The target was prefoldin subunit alpha from Choiromyces venosus 120613-1, or possibly one domain of it, with the sequence: MATIQQNVAELQQNVADLQQHVEELQQGQPDILERIQYLEDEFSRQNKNNIARAINSMVNCRDILLQPFYGVNGQLIVDFPRCGADIARLTGDEINALLVALGLEVLGSLATRKECFKRYIGFAGGMD

The starting design was a minibinder of 87 residues: PAGYFRRLAERDPLAAARAIYLTLPLDDDDDDDDRRDARRFRDALIAEINRHRRGASDEALRAFLRERPDVVARADEKYERRRRRRR

A model of the two together, with the target as the first chain:
């Protein structure tokens, strides 16, 4: 009878210890899941942008449509230029918004910023 | 929920800065003083984002955003308005 009581007490302590460990894991789990979700979203965005970059690298004329990119916020860039001619017409504010949306540094002349953008999206044509 | 950019600024100030920059375009209905203030803030925000990319801390960017809670609140309002209209 005393041995059964000792075994029950040990099991109760082991259950309490396990419950504490589960609680500690549960408190840390939301941060890990949030980080995993962020990485999955970022992987998906980069995948879509890599496909778009590959398609854009085949564009050799300023009038052919470009594939739009997804911004660092995970969303398709709404005011993405339709073609190389549209890139040439971008204002400083418009090119800055594109660079910010893509997570790129905003430095240099208007021409330098446009060239940075063209290189990033894969548009190989320096087409005029 | 209200305060999305305010909460984001504490968690990830770089993401908040980018989102605020992209959310605060000039409106046709804004008066000249509001338009001028928004443009100055957006220019300063670009400079702060660039400093962060060059190695400035998250806390420096967080402090910059805390100096203008009115602009962050304005961006939050525009974000909520767009979210409710889109679908």
């Amino acid at each position: 009878m005393a041995t059964i009581q000792q075994n029950v007490a040990e099991l109760q302590q082991n259950v309490a210890d396990l419950q504490q460990h589960v609680e500690e894991l549960q408190q840390g789990q939301p941060d890990i899941l949030e980080r995993i979700q962020y990485l999955e979203d970022e992987f998906s965005r980069q995948n879509k942008n890599n496909i778009a970059r590959a398609i854009n690298s085949m564009v050799n004329c300023r009038d052919i449509l470009l594939q739009p990119f997804y911004g660092v916020n995970g969303q398709l860039i709404v005011d993405f230029p339709r073609c190389g001619a549209d890139i040439a017409r971008l204002t400083g504010d418009e090119i800055n918004a594109l660079l910010v949306a893509l997570g790129l540094e905003v430095l240099g002349s208007l021409a330098t910023r446009k060239e940075c953008f063209k290189r990033y999206i894969g548009f190989a044509g320096g087409m005029d | 929920p209200a305060g999305y950019f305010r909460r984001l600024a504490e968690r990830d100030p770089l993401a908040a800065a980018r989102a605020i920059y992209l959310t605060l375009p000039l409106d046709d209905d804004d008066d000249d003083d509001d338009r001028r203030d928004a443009r100055r803030f957006r220019d300063a925000l670009i400079a702060e984002i660039n400093r962060h990319r060059r190695g400035a801390s998250d806390e420096a960017l967080r402090a910059f955003l805390r100096e203008r809670p009115d602009v962050v609140a304005r961006a939050d309002e525009k974000y909520e308005r767009r979210r409710r209209r889109r679908r």

The site comprised the target's helical residues D93, N96, A97, V100 and A101, together with V72 and the stretch G103 to L107 in loops. The binder faced the region around V100 with R18, Y21 and L22 from its second helix. Its third helix paired R39 with the target's D93 and laid I46, N50, R53 and R54 along the loop. All structures and outcomes were computed, not measured by experiment. Each step applied one binder mutation to the incumbent, the best design up to that point.

The first step, L14R, changed a second-helix leucine that had no steady contact with the target. The variant's hold on the target was predicted to be far weaker than the incumbent's, and no reliable binding arrangement emerged. The contacts did not explain this, although the leucine may have supported the binder's own fold.

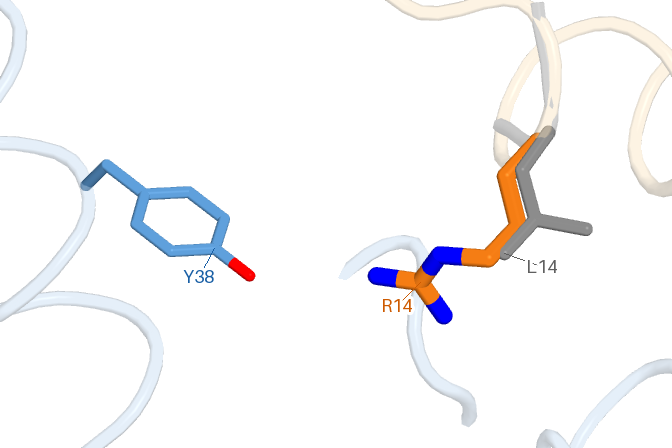
L14R overlaid on the earlier design's pose near target Y38, with the old side chain in gray, the new one in orange and target residues in blue. Throughout, dashed lines are the polar contacts of just the one model drawn; some don't hold up in repeat predictions, and the text doesn't count them.

L22Q replaced a leucine that rested against the target's A97, V100 and A101. Modelled binding was much worse than that of the incumbent, and the variant could not be placed with confidence. These target side chains are small and nonpolar, so a polar amide was probably a poor substitute for leucine.

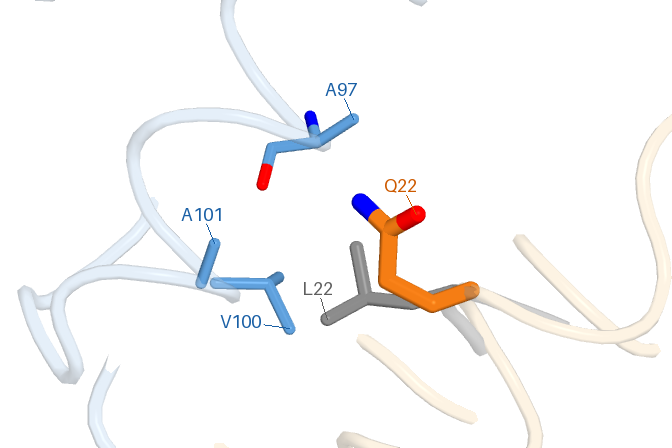
L22Q overlaid on the earlier design's pose, with target A97, V100 and A101.

R18K exchanged one positive side chain for another where arginine lay against the target's V72 and V100. The predicted interface was far less stable, with no dependable pose. Since lysine kept the charge, charge alone was evidently not what this position supplied.

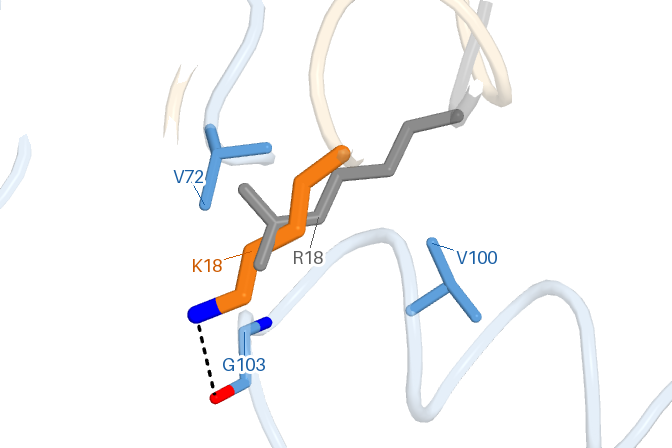
R18K beside target V72, V100 and G103.

Y21R altered the tyrosine that covered the target's N96 and V100. In silico, affinity declined steeply relative to the incumbent, and the binder's position became uncertain. A flexible, charged chain probably could not replace the broad face that an aromatic ring offered to the target helix.

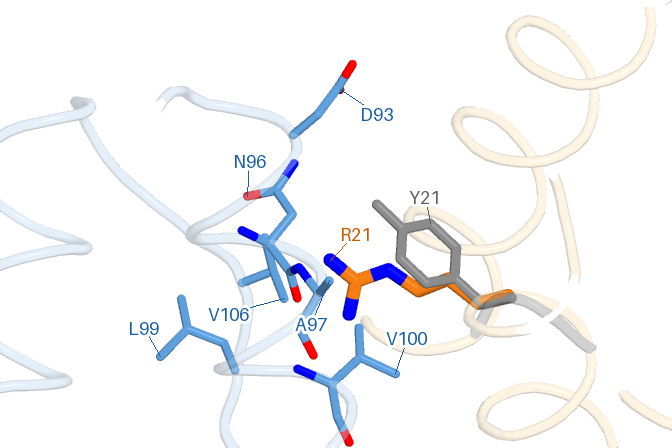
Y21R overlaid on the earlier design's pose, with target residues including N96, A97 and V100.

I49L concerned a third-helix isoleucine that made no regular contact with the target. The variant was predicted to be a better binder and became the incumbent. L49 now touched the target's V100. Leucine branches one carbon farther from the backbone than isoleucine, which may have brought a methyl group within reach of the valine.

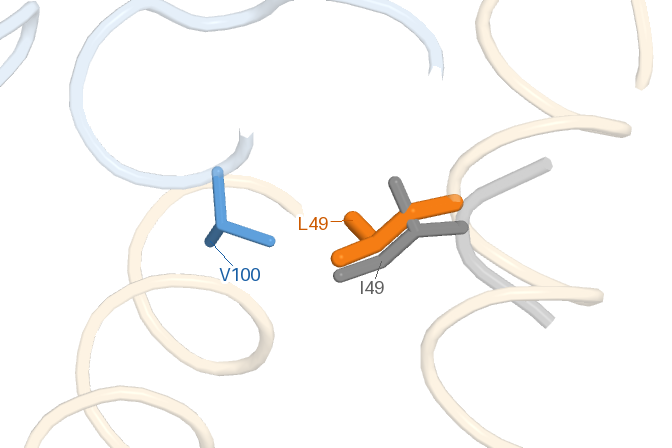
I49L next to target V100.

On the I49L background, N50L replaced an asparagine that contacted the target's E105 and L107 and hydrogen-bonded to the backbone of V106. The computed association was far weaker than the incumbent's, and no convincing complex formed. Leucine is similar in size but its side chain cannot hydrogen-bond, so it probably left the loop backbone without a partner.

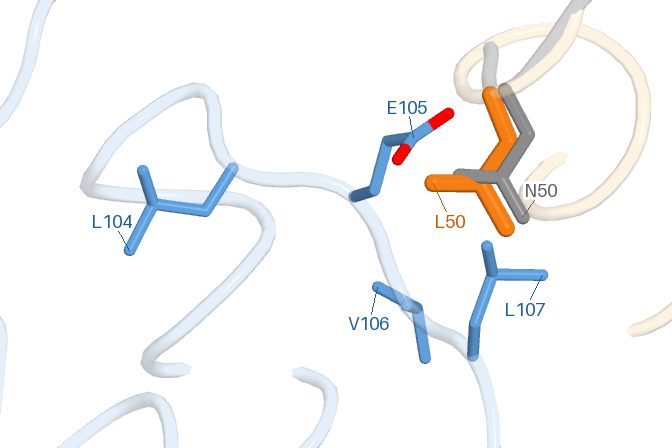
N50L overlaid on the earlier design's pose, with target L104 to L107.

R18T put a short, branched residue in place of the arginine lying on the target's V72 and V100. Predicted binding was worse than that of the incumbent. T18 touched both valines and A101, and the binder's R54 settled against E105, but its L22 lost contact with V100 and its N50 with L107. These losses may have outweighed the gains.

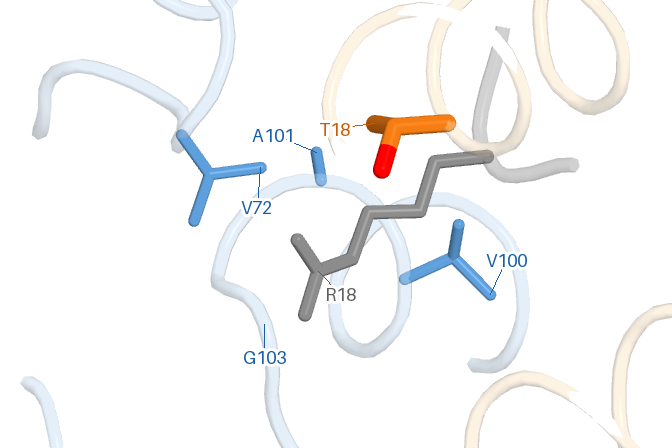
R18T with target V72, V100, A101 and G103.

R18S shortened the same arginine, the neighbour of target V72 and V100, to serine. The modelled interface was about as stable as before, and the incumbent was retained. S18 hydrogen-bonded to the backbone of V100, while the binder's D12 bonded to target Y38, L14 reached V72 and R54 leaned on E105. In exchange, the binder's Y21 left N96, L22 left V100, and R53 lost its hydrogen bond to G103. The rearranged contacts apparently balanced out.

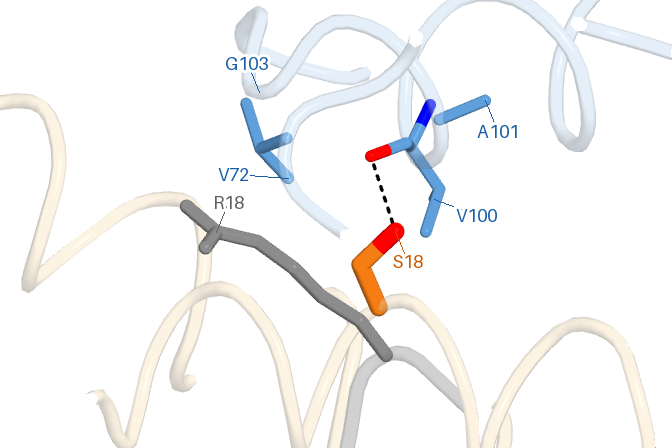
R18S with target V72, V100, A101 and G103.

R18W introduced a large aromatic ring where arginine met the target's V72 and V100. Computed affinity fell far below the incumbent's, and no trustworthy pose was found. The rigid ring may have been too bulky for a space that accepted a flexible arginine or a small serine.

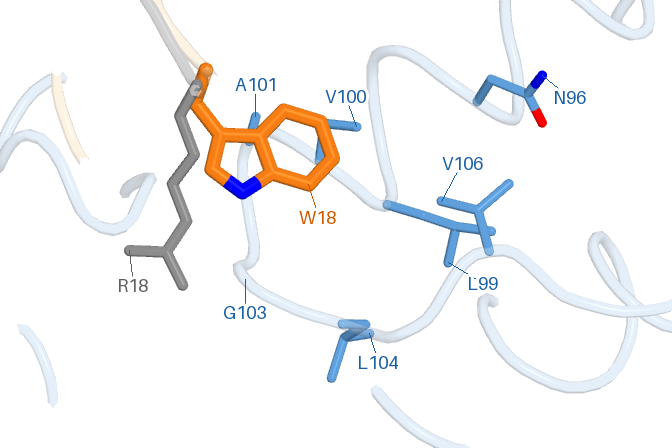
R18W overlaid on the earlier design's pose, with target residues including V100, A101 and G103.

R53I replaced a third-helix arginine that lay against the target's L104 and E105 and hydrogen-bonded to the backbone of G103. The variant was expected to bind better, and I49L/R53I became the incumbent. I53 kept the contacts with L104 and E105 without the hydrogen bond; elsewhere, the binder's R54 gained packing against E105 and N50 lost L107. A compact nonpolar side chain plausibly suited L104 and gave up less flexibility on binding.

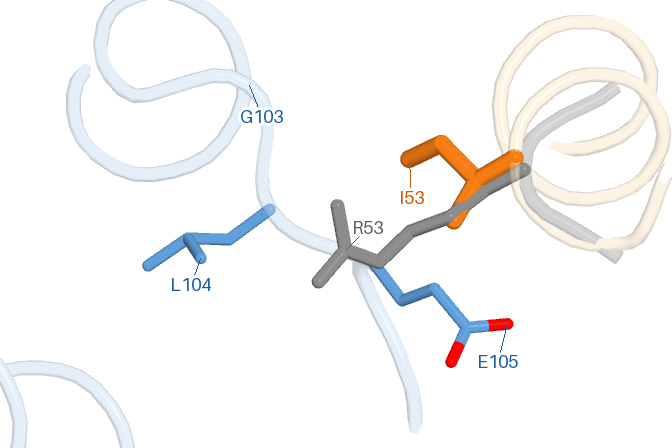
R53I against target G103, L104 and E105.

N50H changed the asparagine that touched the target's E105 and bonded to the backbone of V106. The variant's predicted grip was far weaker than the incumbent's, with no well-defined pose. Histidine can form hydrogen bonds, so this result and that of N50L suggested a need for asparagine's particular size and geometry.

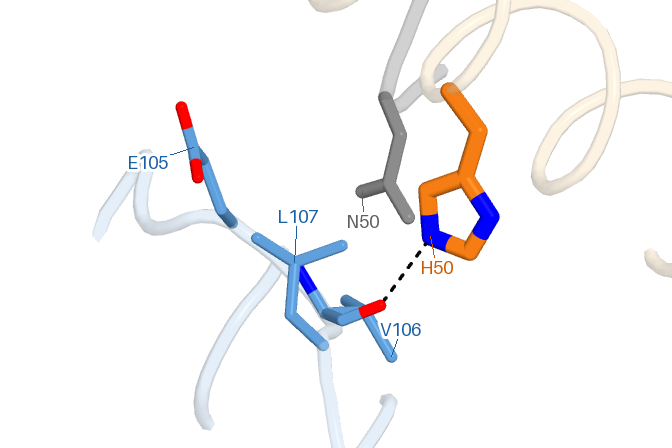
N50H beside target E105, V106 and L107.

L22A trimmed the leucine on the target's A97, V100 and A101 to a methyl group. Binding was computed to be much worse than that of the incumbent. A22 had no lasting contact with the target, and a new salt bridge from the binder's R42 to D93 did not compensate. Alanine was presumably too short to cover the patch.

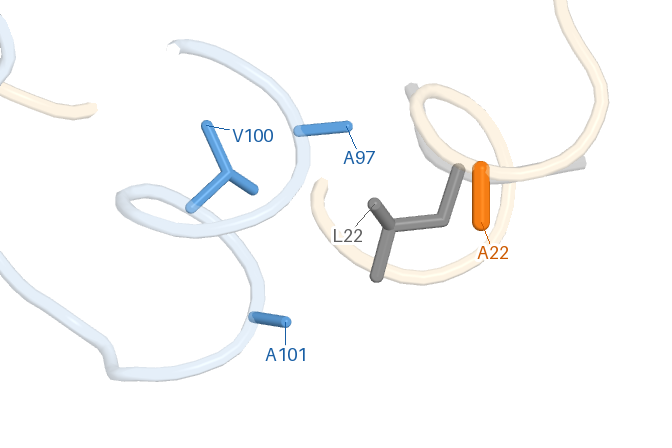
L22A facing target A97, V100 and A101.

D30E lengthened an acidic residue in a binder loop that had no consistent contact with the target. The predicted interface was about as stable as before, and the mutation was not carried forward. E30 also stayed clear of the target, as might be expected of a conservative change away from the site.

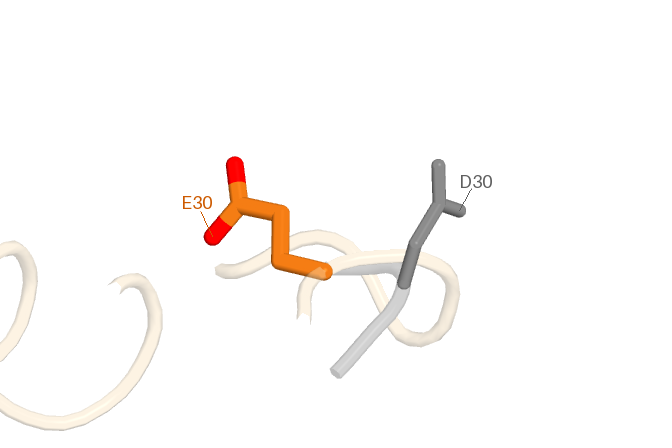
D30E, with no target residue close enough to be drawn.

L22S placed a small polar residue where leucine covered the target's A97, V100 and A101. In silico, affinity declined relative to the incumbent. S22 made no steady target contact, although the binder's L26 reached D93, R42 formed a salt bridge with it, and I46 touched N96. These additions may explain why the loss was smaller than with alanine, but they did not make up for the leucine.

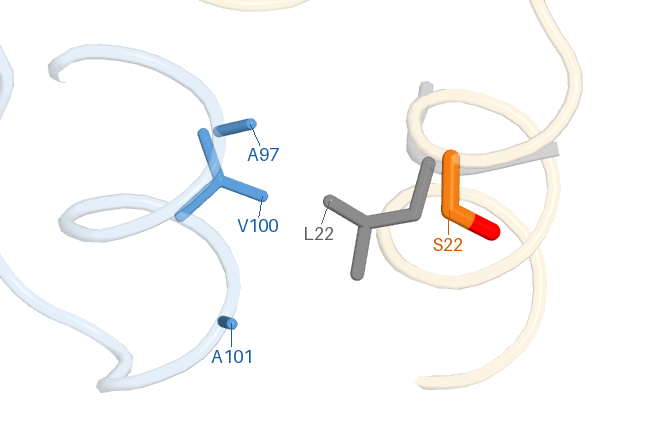
L22S facing target A97, V100 and A101.

Y21R was then applied to the I49L/R53I incumbent, in which the tyrosine touched the target's A97 as well as N96 and V100. It was again predicted to be a far poorer binder and lacked a reliable pose. The apparent need for the ring had persisted through the changes in the third helix.

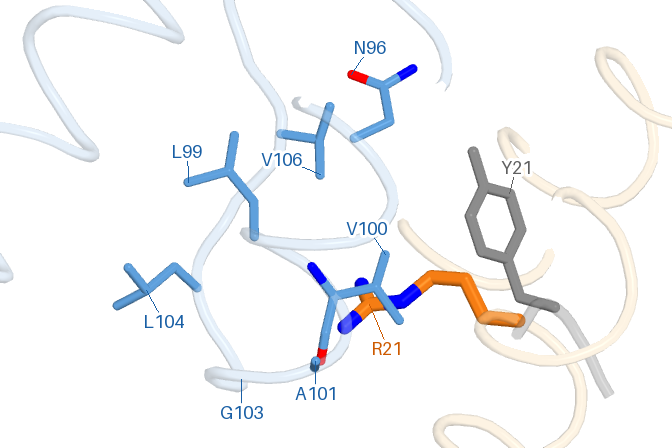
Y21R overlaid on the earlier design's pose, with target residues including N96, L99 and V100.

I46V removed one carbon from the third-helix isoleucine resting on the target's V106. The modelled association was weaker than the incumbent's. V46 still touched V106, so the pattern of contacts did not account for the loss; the shorter side chain may simply have buried less nonpolar surface.

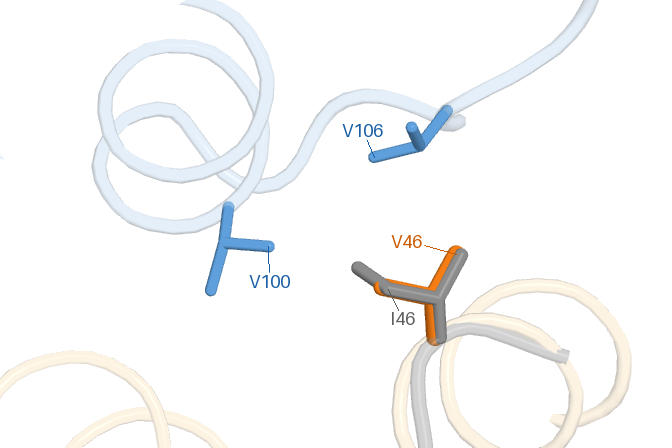
I46V near target V100 and V106.

R54L replaced the arginine that lay along the target's E105 and formed a salt bridge with it. Predicted binding was far worse than that of the incumbent. L54 only grazed E105, and a purely nonpolar side chain could offer no partner to its carboxylate.

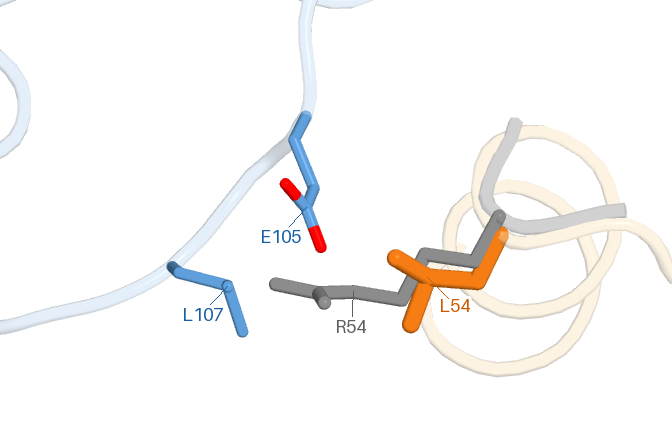
R54L beside target E105 and L107.

R54H substituted histidine for the same arginine, the salt-bridge partner of target E105. The computed interface was about as stable as before, and the incumbent stayed. H54 rested against E105 and hydrogen-bonded to it. Taken with R54L, this suggested that the glutamate needed a polar partner, though not necessarily a full positive charge.

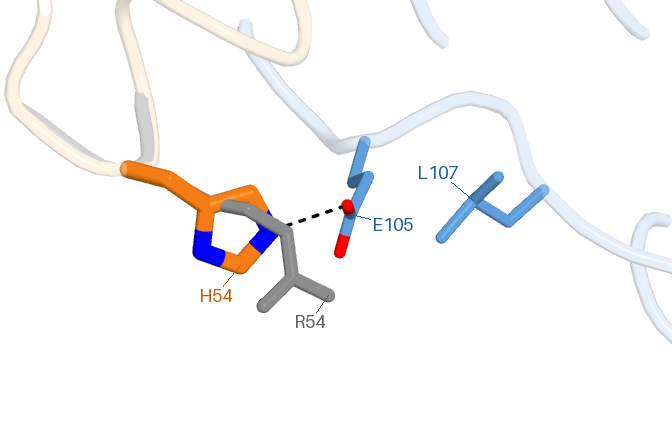
R54H beside target E105 and L107.

R18K was revisited on the I49L/R53I background, where arginine still contacted the target's V72 and V100. Predicted affinity again dropped far below the incumbent's, with no credible pose. The contacts did not explain why lysine fared so poorly when serine had been tolerated, and neither size nor charge alone ordered the variants at this position.

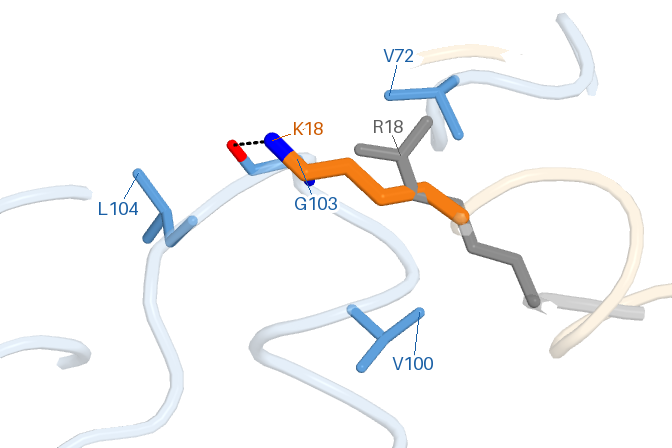
R18K with target V72, V100, G103 and L104.

The best design overall was therefore I49L/R53I, which had a confidently modelled interface and was predicted to bind far better than the starting design. Its sequence was: PAGYFRRLAERDPLAAARAIYLTLPLDDDDDDDDRRDARRFRDALIAELNRHIRGASDEALRAFLRERPDVVARADEKYERRRRRRR

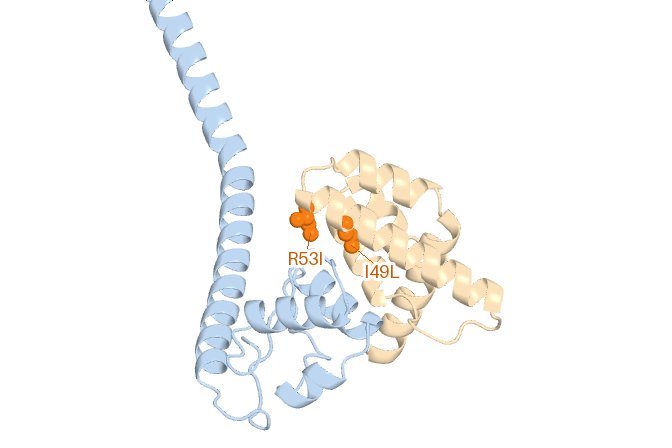
The final complex, with the target in pale blue, the binder in pale orange and the side chains changed from the start as orange spheres.

On the target helix, the predictions favored close, largely nonpolar coverage of V100 and its neighbours by the binder's Y21, L22 and L49. Arginine at 21 and smaller or polar residues at 22 were disfavored. At binder position 18, arginine or serine was preferable to threonine, and much preferable to lysine or tryptophan. L14 was best kept rather than made arginine, despite lacking a steady contact. The binder's R39 retained its salt bridge to D93, but its contribution was not tested.

Along the target loop, the predictions favored a mixture of packing and precise polar pairing. The binder did best with isoleucine rather than valine at 46 against V106, and isoleucine rather than arginine at 53 against L104 and E105. Position 50 called for asparagine to bond to the V106 backbone, and position 54 for a hydrogen-bond donor, arginine or histidine, facing E105. Leucine at either of these polar positions, and histidine at 50, were choices to avoid.